The site on this helix-turn-helix domain-containing protein from Alphaproteobacteria asks a binder to handle several kinds of chemistry at once. Its helices and loops set aspartates, arginines and exposed backbone right beside phenylalanines and leucines, so charged, polar and greasy partners all have to fit onto one surface.

The target sequence: MEIRQRIGWNLRRLRAGREITQEDFATDSGFDRGYISGVERGVRNPSILVLERIATALGVDVVELLDARKANEFAEQRRGGM

The starting antibody Fv: VH: QVQLQQSGAELVRPGTSVKISCKASGYTSTFLHIGWVKQRPGHGLEWIGDILVSFGKTNYNEKFKGKATLTADTSSSTAYMQLSSLTSEDSAVYFCATRRRGGEYWGQGTTLTVSS VL: DIQMTQSSSSFSVSLGDRTTITCKASEDVLRFLAWFQQKPGNAPRLLISGASKLGTGVPSRFSGSGSGKDYTLSITSLQTEDVATYYCQQTLTPPYTFGGGTKLEIK

Predicted complex (target, then binder):
């Protein structure tokens, strides 16, 4: 899984665990919704500081956004429902 | 239409502890960040820390570690700040605040007076 | 910690004039910058978030600009209700530090 896709799946995973919409997360964290949507789709290349800001807003360490195993497992769960 | 209601003014002696509450209402999501701010006359605004209520995850300004302890009760949507080992420098107005849908909501402030 | 500096602690401006308040960060805050208005006895009020986004219910005579380390709050057509202290705050990384404040008075 490409690194931006990994970050995107982990952001979706962490948001789902908090039952917060993409829109509410973005606005409550001071991000544009389109930017957060782009991060989740893996089409944005956020800086390390932006990643840390996202992780802080989620209440996790930035390594949670980079976790390869959890990203792959979450992505497979979404596809496995097909 | 989020509202933050803080507990009332406190008059306490040095060396004691106090616990200030901040209750959120009009809030339907479990994703609630509550930040805490100190204001002494002539000292402006100081960020103390915040808490993600549903998860208990805290961030502190290093200046306030050991002084402030942030906790929360998810079932009542209430955040708490305990201030310990009180001195006259802790006399201030304390605010809680949260950001929601491009707005920011502040409690009314809690005045703490530490007097010998 | 990111330090936020407001170089002017106070100044006086005539009614109807335009004024600017500046805020300098010790490092790039990537436009994670808010402006607040505070009147005596009240909680702060959000004016600007994200360096330039006008807060809900805030008059259009307020605007924000800047990037990197340097940010400004502009007030056009100054009115009597604009007498207040104004604070910037970086919102990129904890601790979310405030500037020292700029007190605005009307001549």
């Amino acid at each position: 899984m490409e690194i931006r896709q990994r970050i995107g799946w982990n952001l979706r995973r962490l948001r789902a665990g908090r039952e917060i919409t993409q829109e509410d997360f973005a606005t409550d964290s001071g991000f544009d919704r389109g930017y957060i949507s782009g991060v989740e789709r893996g089409v944005r290349n956020p800086s390390i500081l932006v990643l840390e800001r996202i992780a802080t807003a989620l209440g996790v360490d930035v390594v949670e956004l980079l976790d390869a195993r959890k990203a792959n497992e979450f992505a497979e769960q979404r596809r496995g429902g097909m | 239409q989020v509202q933050l209601q803080q507990s009332g003014a406190e008059l306490v002696r040095p060396g004691t502890s106090v616990k200030i509450s901040c209750k959120a209402s009009g809030y339907t999501s479990t994703f609630l960040h509550i930040g805490w701010v100190k204001q002494r006359p002539g000292h402006g605004l100081e960020w103390i820390g915040d808490i993600l209520v549903s998860f208990g995850k805290t961030n502190y300004n290093e200046k306030f570690k050991g002084k402030a302890t942030l906790t929360a009760d998810t079932s009542s949507s209430t955040a708490y700040m305990q201030l310990s080992s009180l001195t006259s420098e802790d006399s201030a107005v304390y605010f809680c605040a949260t950001r929601r849908r491009g707005g920011e909501y502040w409690g009314q402030g809690t005045t703490l007076t530490v007097s010998s | 910690d990111i330090q936020m500096t407001q170089s002017s602690s106070s100044f006086s401006v005539s009614l109807g004039d335009r004024t600017t308040i500046t805020c300098k960060a010790s490092e790039d805050v990537l436009r994670f910058l808010a402006w607040f208005q505070q009147k005596p006895g009240n909680a702060p009020r959000l004016l600007i978030s994200g360096a330039s986004k006008l807060g809900t219910g805030v008059p259009s005579r307020f605007s924000g600009s800047g990037s990197g380390k340097d940010y400004t709050l502009s007030i056009t057509s100054l009115q009597t209700e604009d007498v207040a202290t104004y604070y910037c705050q970086q919102t990129l990384t904890p601790p979310y530090t405030f500037g020292g404040g700029t007190k605005l008075e009307i001549k």

Every structure and binding outcome here is computed, not measured. Binder residues carry H: or L: for the heavy or light chain, and target residues have no prefix. Numbering runs sequentially along each chain.

We begin with H:arginine 99 to glutamate, in CDR-H3, where the arginine only grazes Thr27 and Asp28. This mutant is predicted to bind less favorably than the starting design, which remains the current lead. It settles into no reliable pose, so I can only infer that a carboxylate is unwelcome so near Asp28.

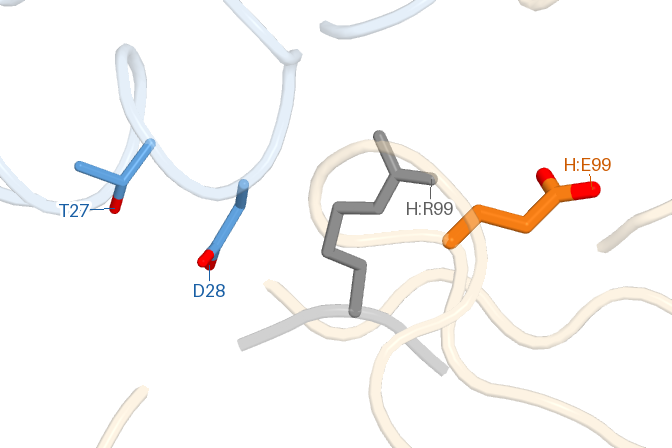
H:arginine 99 to glutamate, laid onto the earlier design's pose, with the old side chain gray, the new one orange, and the target's Thr27 and Asp28 blue. These views use one predicted model apiece and draw its polar contacts as dashes; the text counts only contacts that most of the models share.

The next mutant combines H:arginine 101 to lysine with L:phenylalanine 32 to alanine. The CDR-H3 arginine makes a salt bridge with Asp24 and a backbone hydrogen bond to Asp28, while the CDR-L1 ring rests against the target's Phe31 and Arg53. I'd call the pair a heavy loser for predicted binding. The pose is uncertain, and although I suspect the missing ring, these two swaps can't be separated here.

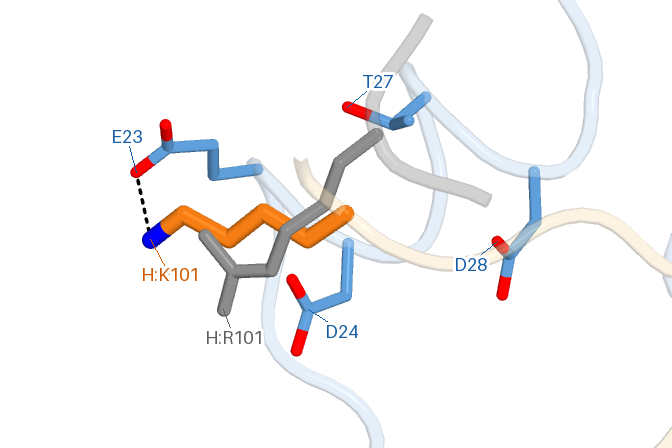
H:arginine 101 to lysine, with the target's Glu23, Asp24, Thr27 and Asp28.

Now take H:threonine 30 to aspartate with H:phenylalanine 55 to glutamine. Both old residues meet Arg18, the CDR-H1 threonine lightly and the CDR-H2 ring more fully. This form is predicted to grip the target less tightly. No dependable geometry emerges. Lost aromatic packing against Arg18 is a plausible cost, but the aspartate could also be responsible.

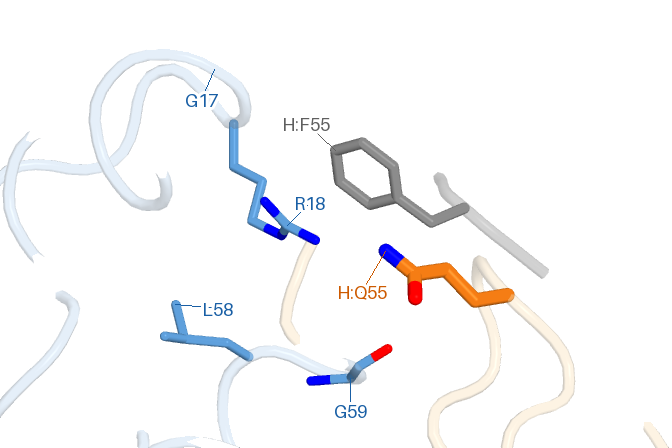
H:phenylalanine 55 to glutamine, with the target's Gly17, Arg18, Leu58 and Gly59.

H:leucine 52 to serine shortens a CDR-H2 side chain that brushes Ala57, Leu58 and Gly59. Assessed computationally, the mutant underperforms the current lead. It can't be placed with confidence, and such faint original contacts don't explain the loss.

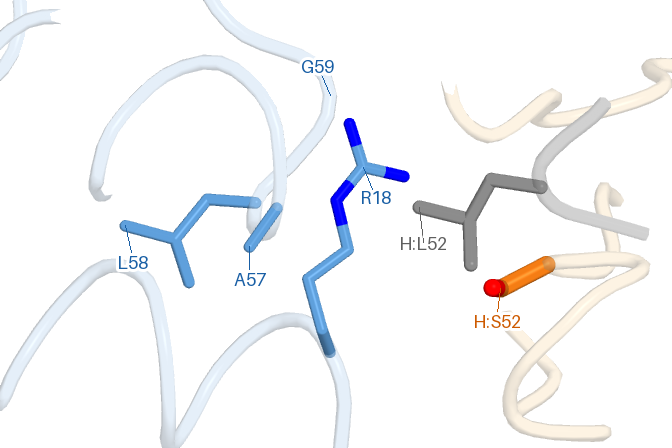
H:leucine 52 to serine, with the target's Arg18, Ala57, Leu58 and Gly59.

Over in CDR-L2, L:lysine 53 to arginine replaces a residue with no consistent target contact. The call here is that predicted binding is up, and this mutant becomes the current lead. L:Arg53 donates a hydrogen bond to the backbone of Gly30. Since the charge is unchanged, the likely advantage is the guanidinium group, which reaches farther than lysine's amine and offers more ways to hydrogen bond.

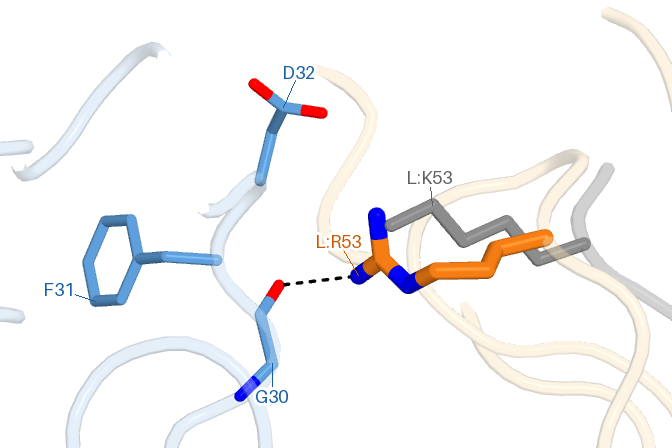
L:lysine 53 to arginine, with the target's Gly30, Phe31 and Asp32.

L:threonine 91 to isoleucine alters a CDR-L3 residue whose backbone hydrogen bonds to the target's Arg53. The mutant's computed binding is less favorable than the current lead's, and its pose is unresolved. Isoleucine has the same backbone, so any effect on that bond would be indirect. Perhaps the extra bulk or the missing hydroxyl shifts the loop.

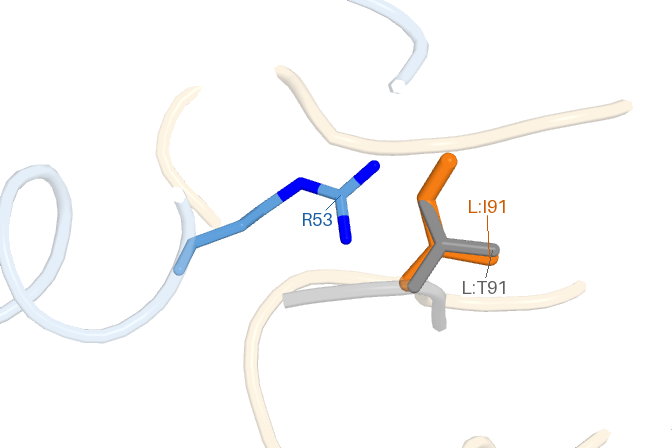
L:threonine 91 to isoleucine, with the target's Arg53.

H:phenylalanine 31 to tyrosine comes together with H:leucine 52 to proline. In the current lead, the CDR-H1 ring nestles among Arg18, Ile20, Phe25 and Ala57, and the leucine skims Leu58 and Gly59. On the prediction, I'd call this a loser by a wide margin. There is no trustworthy pose to inspect. A hydroxyl may be costly to bury in that largely greasy patch, and proline may distort CDR-H2, but neither swap is tested alone.

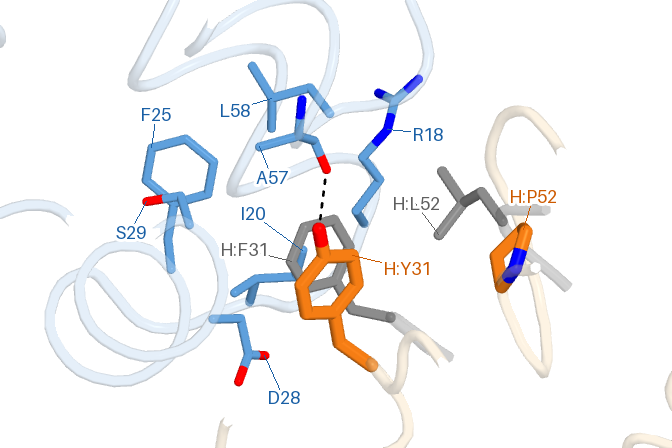
H:phenylalanine 31 to tyrosine and H:leucine 52 to proline, with target residues including Arg18, Ile20, Phe25, Ala57 and Leu58.

L:leucine 30 to glutamate puts a charge in CDR-L1 where the leucine lies against Leu49. The glutamate form is predicted to grip far more tightly, and it becomes the current lead. L:Glu30 hydrogen bonds to Ser47, which suggests that this position is better spent on a polar partner for that loop. The heavy chain adjusts too, so one bond may not be the whole explanation. H:Arg99 now meets Gly30 and sits near the like charge of the target's Arg53, while H:Arg100 leans on Asp28 and loses its salt bridge to Asp24.

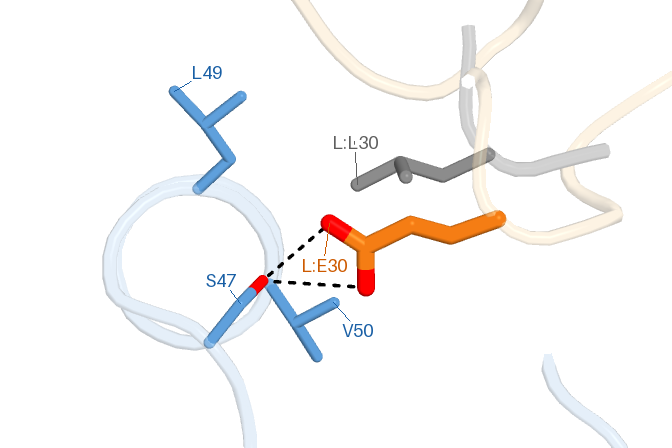
L:leucine 30 to glutamate, with the target's Ser47, Leu49 and Val50.

Back in CDR-H3, we have H:arginine 99 to lysine plus H:arginine 101 to lysine. The former arginine lies against Gly30, near the target's Arg53, and the latter pairs with Asp24. In the calculation, this mutant performs about like the current lead, so the arginines stay. H:Lys99 keeps the Gly30 contact without the close like charge, and H:Lys101 only grazes Asp24, Thr27 and Asp28. Either positive charge is enough here or a gain offsets a loss. This strengthens my suspicion of the earlier alanine at L:32, though the background differs.

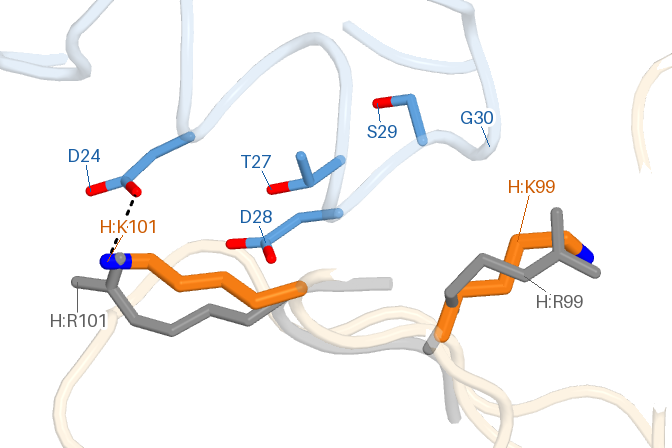
H:arginine 99 to lysine and H:arginine 101 to lysine, with the target's Asp24 and Thr27 through Gly30.

Another pairing is H:arginine 101 to histidine with L:phenylalanine 32 to aspartate. The arginine bridges to Asp24, and the ring sits against the target's Phe31, Val50 and Arg53. The verdict is that computed binding is sharply down. No convincing pose is found. Both mutants lacking L:Phe32 fare very badly, which points to a need for its hydrophobic surface, but both also change H:Arg101.

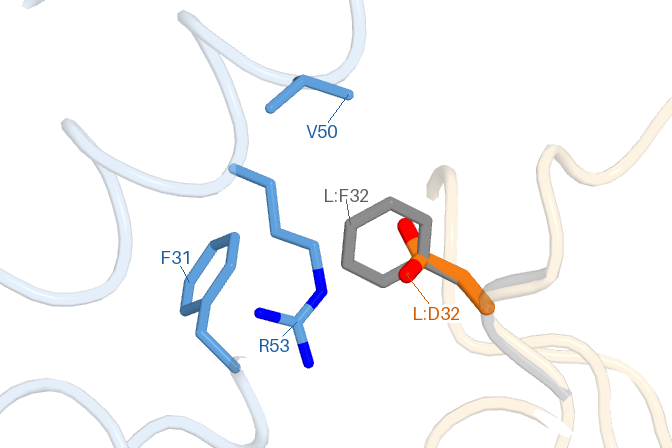
L:phenylalanine 32 to aspartate, laid onto the earlier design's pose, with the target's Phe31, Val50 and Arg53.

In CDR-L3, L:threonine 93 to isoleucine accompanies L:proline 94 to isoleucine. The threonine just reaches Leu49, and the proline has no steady partner. This mutant is predicted to bind more favorably, and both swaps pass into the current lead. L:Ile93 packs against Leu49, L:Ile94 brushes Thr56, and L:Tyr96 now rests on the target's Arg53, which H:Arg99 no longer crowds. Better hydrophobic cover for Leu49 could account for the gain, as could a loop freed of its proline.

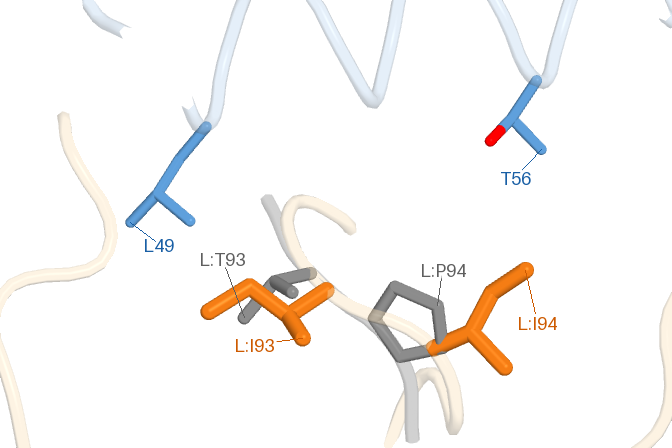
L:threonine 93 to isoleucine and L:proline 94 to isoleucine, with the target's Leu49 and Thr56.

L:isoleucine 94 to leucine moves the branch point of the side chain that brushes Thr56. I'd call it neutral for predicted binding, and the isoleucine is kept. Leucine makes the same glancing contact, so the exact shape probably matters little here.

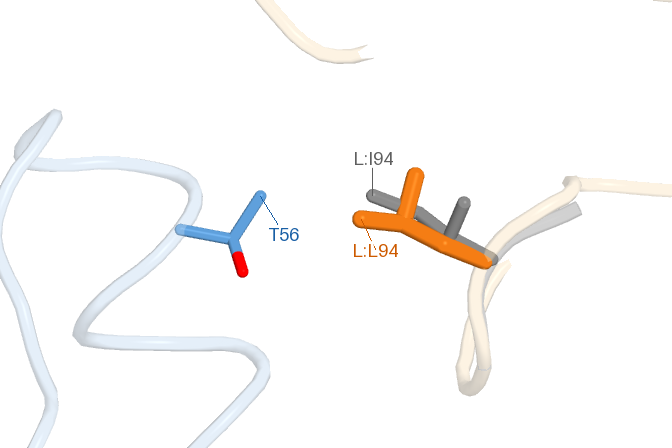
L:isoleucine 94 to leucine, with the target's Thr56.

H:arginine 100 to tyrosine replaces a CDR-H3 residue that, in the current lead, lies against Asp28 and again forms salt bridges with both Asp24 and Asp28. The tyrosine form is expected to grip about as tightly, and it isn't adopted. The ring makes only faint contact with Asp28. Those bridges apparently bring little net benefit, perhaps because pairing charges means stripping water from them.

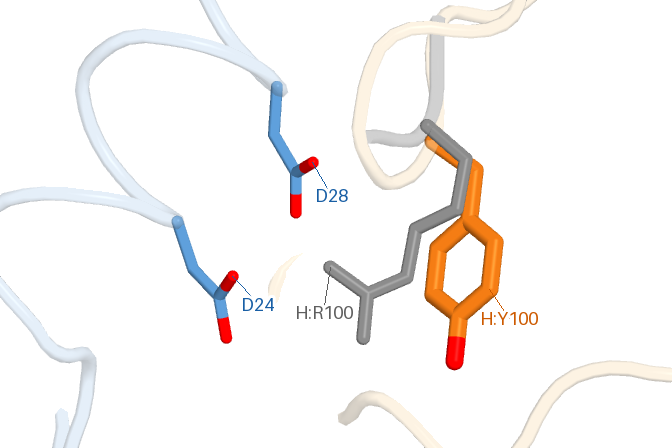
H:arginine 100 to tyrosine, with the target's Asp24 and Asp28.

H:arginine 100 to glutamate reverses the charge that pairs with those same aspartates. As modelled, the mutant underperforms the current lead. H:Glu100 hardly reaches Asp28, and a new hydrogen bond from H:Ser29 to Asp28 doesn't make up the difference. Since tyrosine gives up the bridges without evident cost, repulsion between acids is the likelier cause.

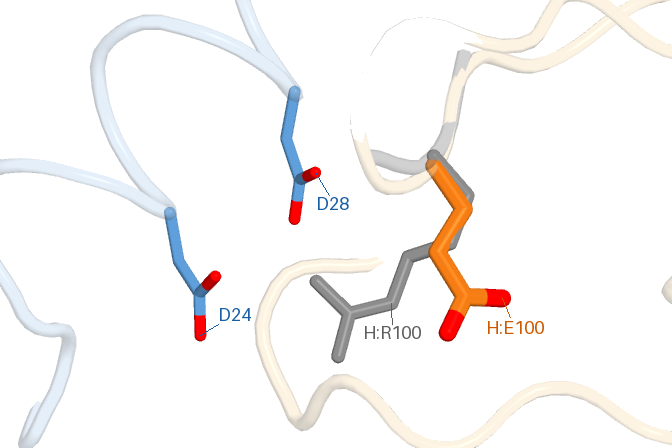
H:arginine 100 to glutamate, with the target's Asp24 and Asp28.

L:arginine 53 to tyrosine changes a residue that still hydrogen bonds to the Gly30 backbone and by now also lies against Asp32, forming a salt bridge. My call is that predicted binding is down, so the arginine stays. Tyrosine packs against Asp32 and hydrogen bonds to it, but loses the bridge and the backbone bond. With lysine also less favored, I infer that arginine's geometry matters here, probably along with its charge.

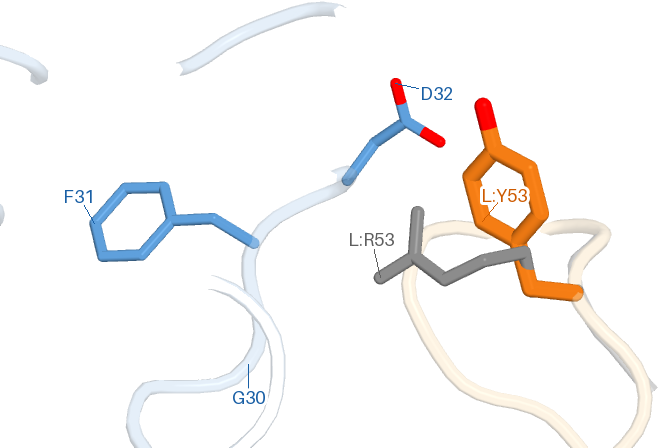
L:arginine 53 to tyrosine, with the target's Gly30, Phe31 and Asp32.

The best design overall keeps the original heavy chain and carries L:leucine 30 to glutamate, L:lysine 53 to arginine, L:threonine 93 to isoleucine and L:proline 94 to isoleucine. It is predicted to bind far better than the start, with a confidently modelled interface.

Its sequence: VH: QVQLQQSGAELVRPGTSVKISCKASGYTSTFLHIGWVKQRPGHGLEWIGDILVSFGKTNYNEKFKGKATLTADTSSSTAYMQLSSLTSEDSAVYFCATRRRGGEYWGQGTTLTVSS VL: DIQMTQSSSSFSVSLGDRTTITCKASEDVERFLAWFQQKPGNAPRLLISGASRLGTGVPSRFSGSGSGKDYTLSITSLQTEDVATYYCQQTLIIPYTFGGGTKLEIK

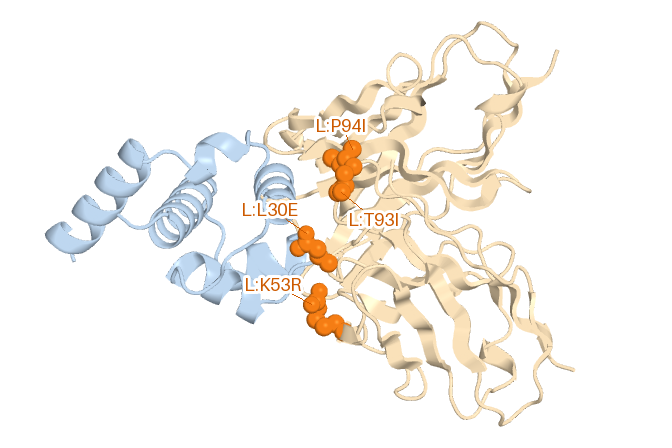
The whole final complex, with the target pale blue, the binder pale orange, and side chains that differ from the start as orange spheres.

For this target, the predictions favor a light chain that combines hydrophobic cover with polar links to the loops. The links are glutamate at L:30 for Ser47 and arginine at L:53 for Gly30 and Asp32. The cover comes from L:Phe32, L:Leu92, L:Ile93 and L:Tyr96, spread over the target's Phe31, Leu49, Val50 and Arg53, though none of these is tested alone. Threonine is preferred to isoleucine at L:91, while L:94 takes isoleucine or leucine.

On the heavy chain, the favored design keeps H:Phe31 against Ile20 and Phe25, H:Phe55 against Arg18, and leucine at H:52. H:His33 and H:Lys57, never varied, meet Ala57 and Gly59. CDR-H3 faces Asp24 and Asp28 with arginines, but tolerates lysines at H:99 and H:101 together, or tyrosine at H:100. The predictions argue against glutamate at H:99 or H:100 and, less directly, against trading the interface phenylalanines for smaller or more polar side chains.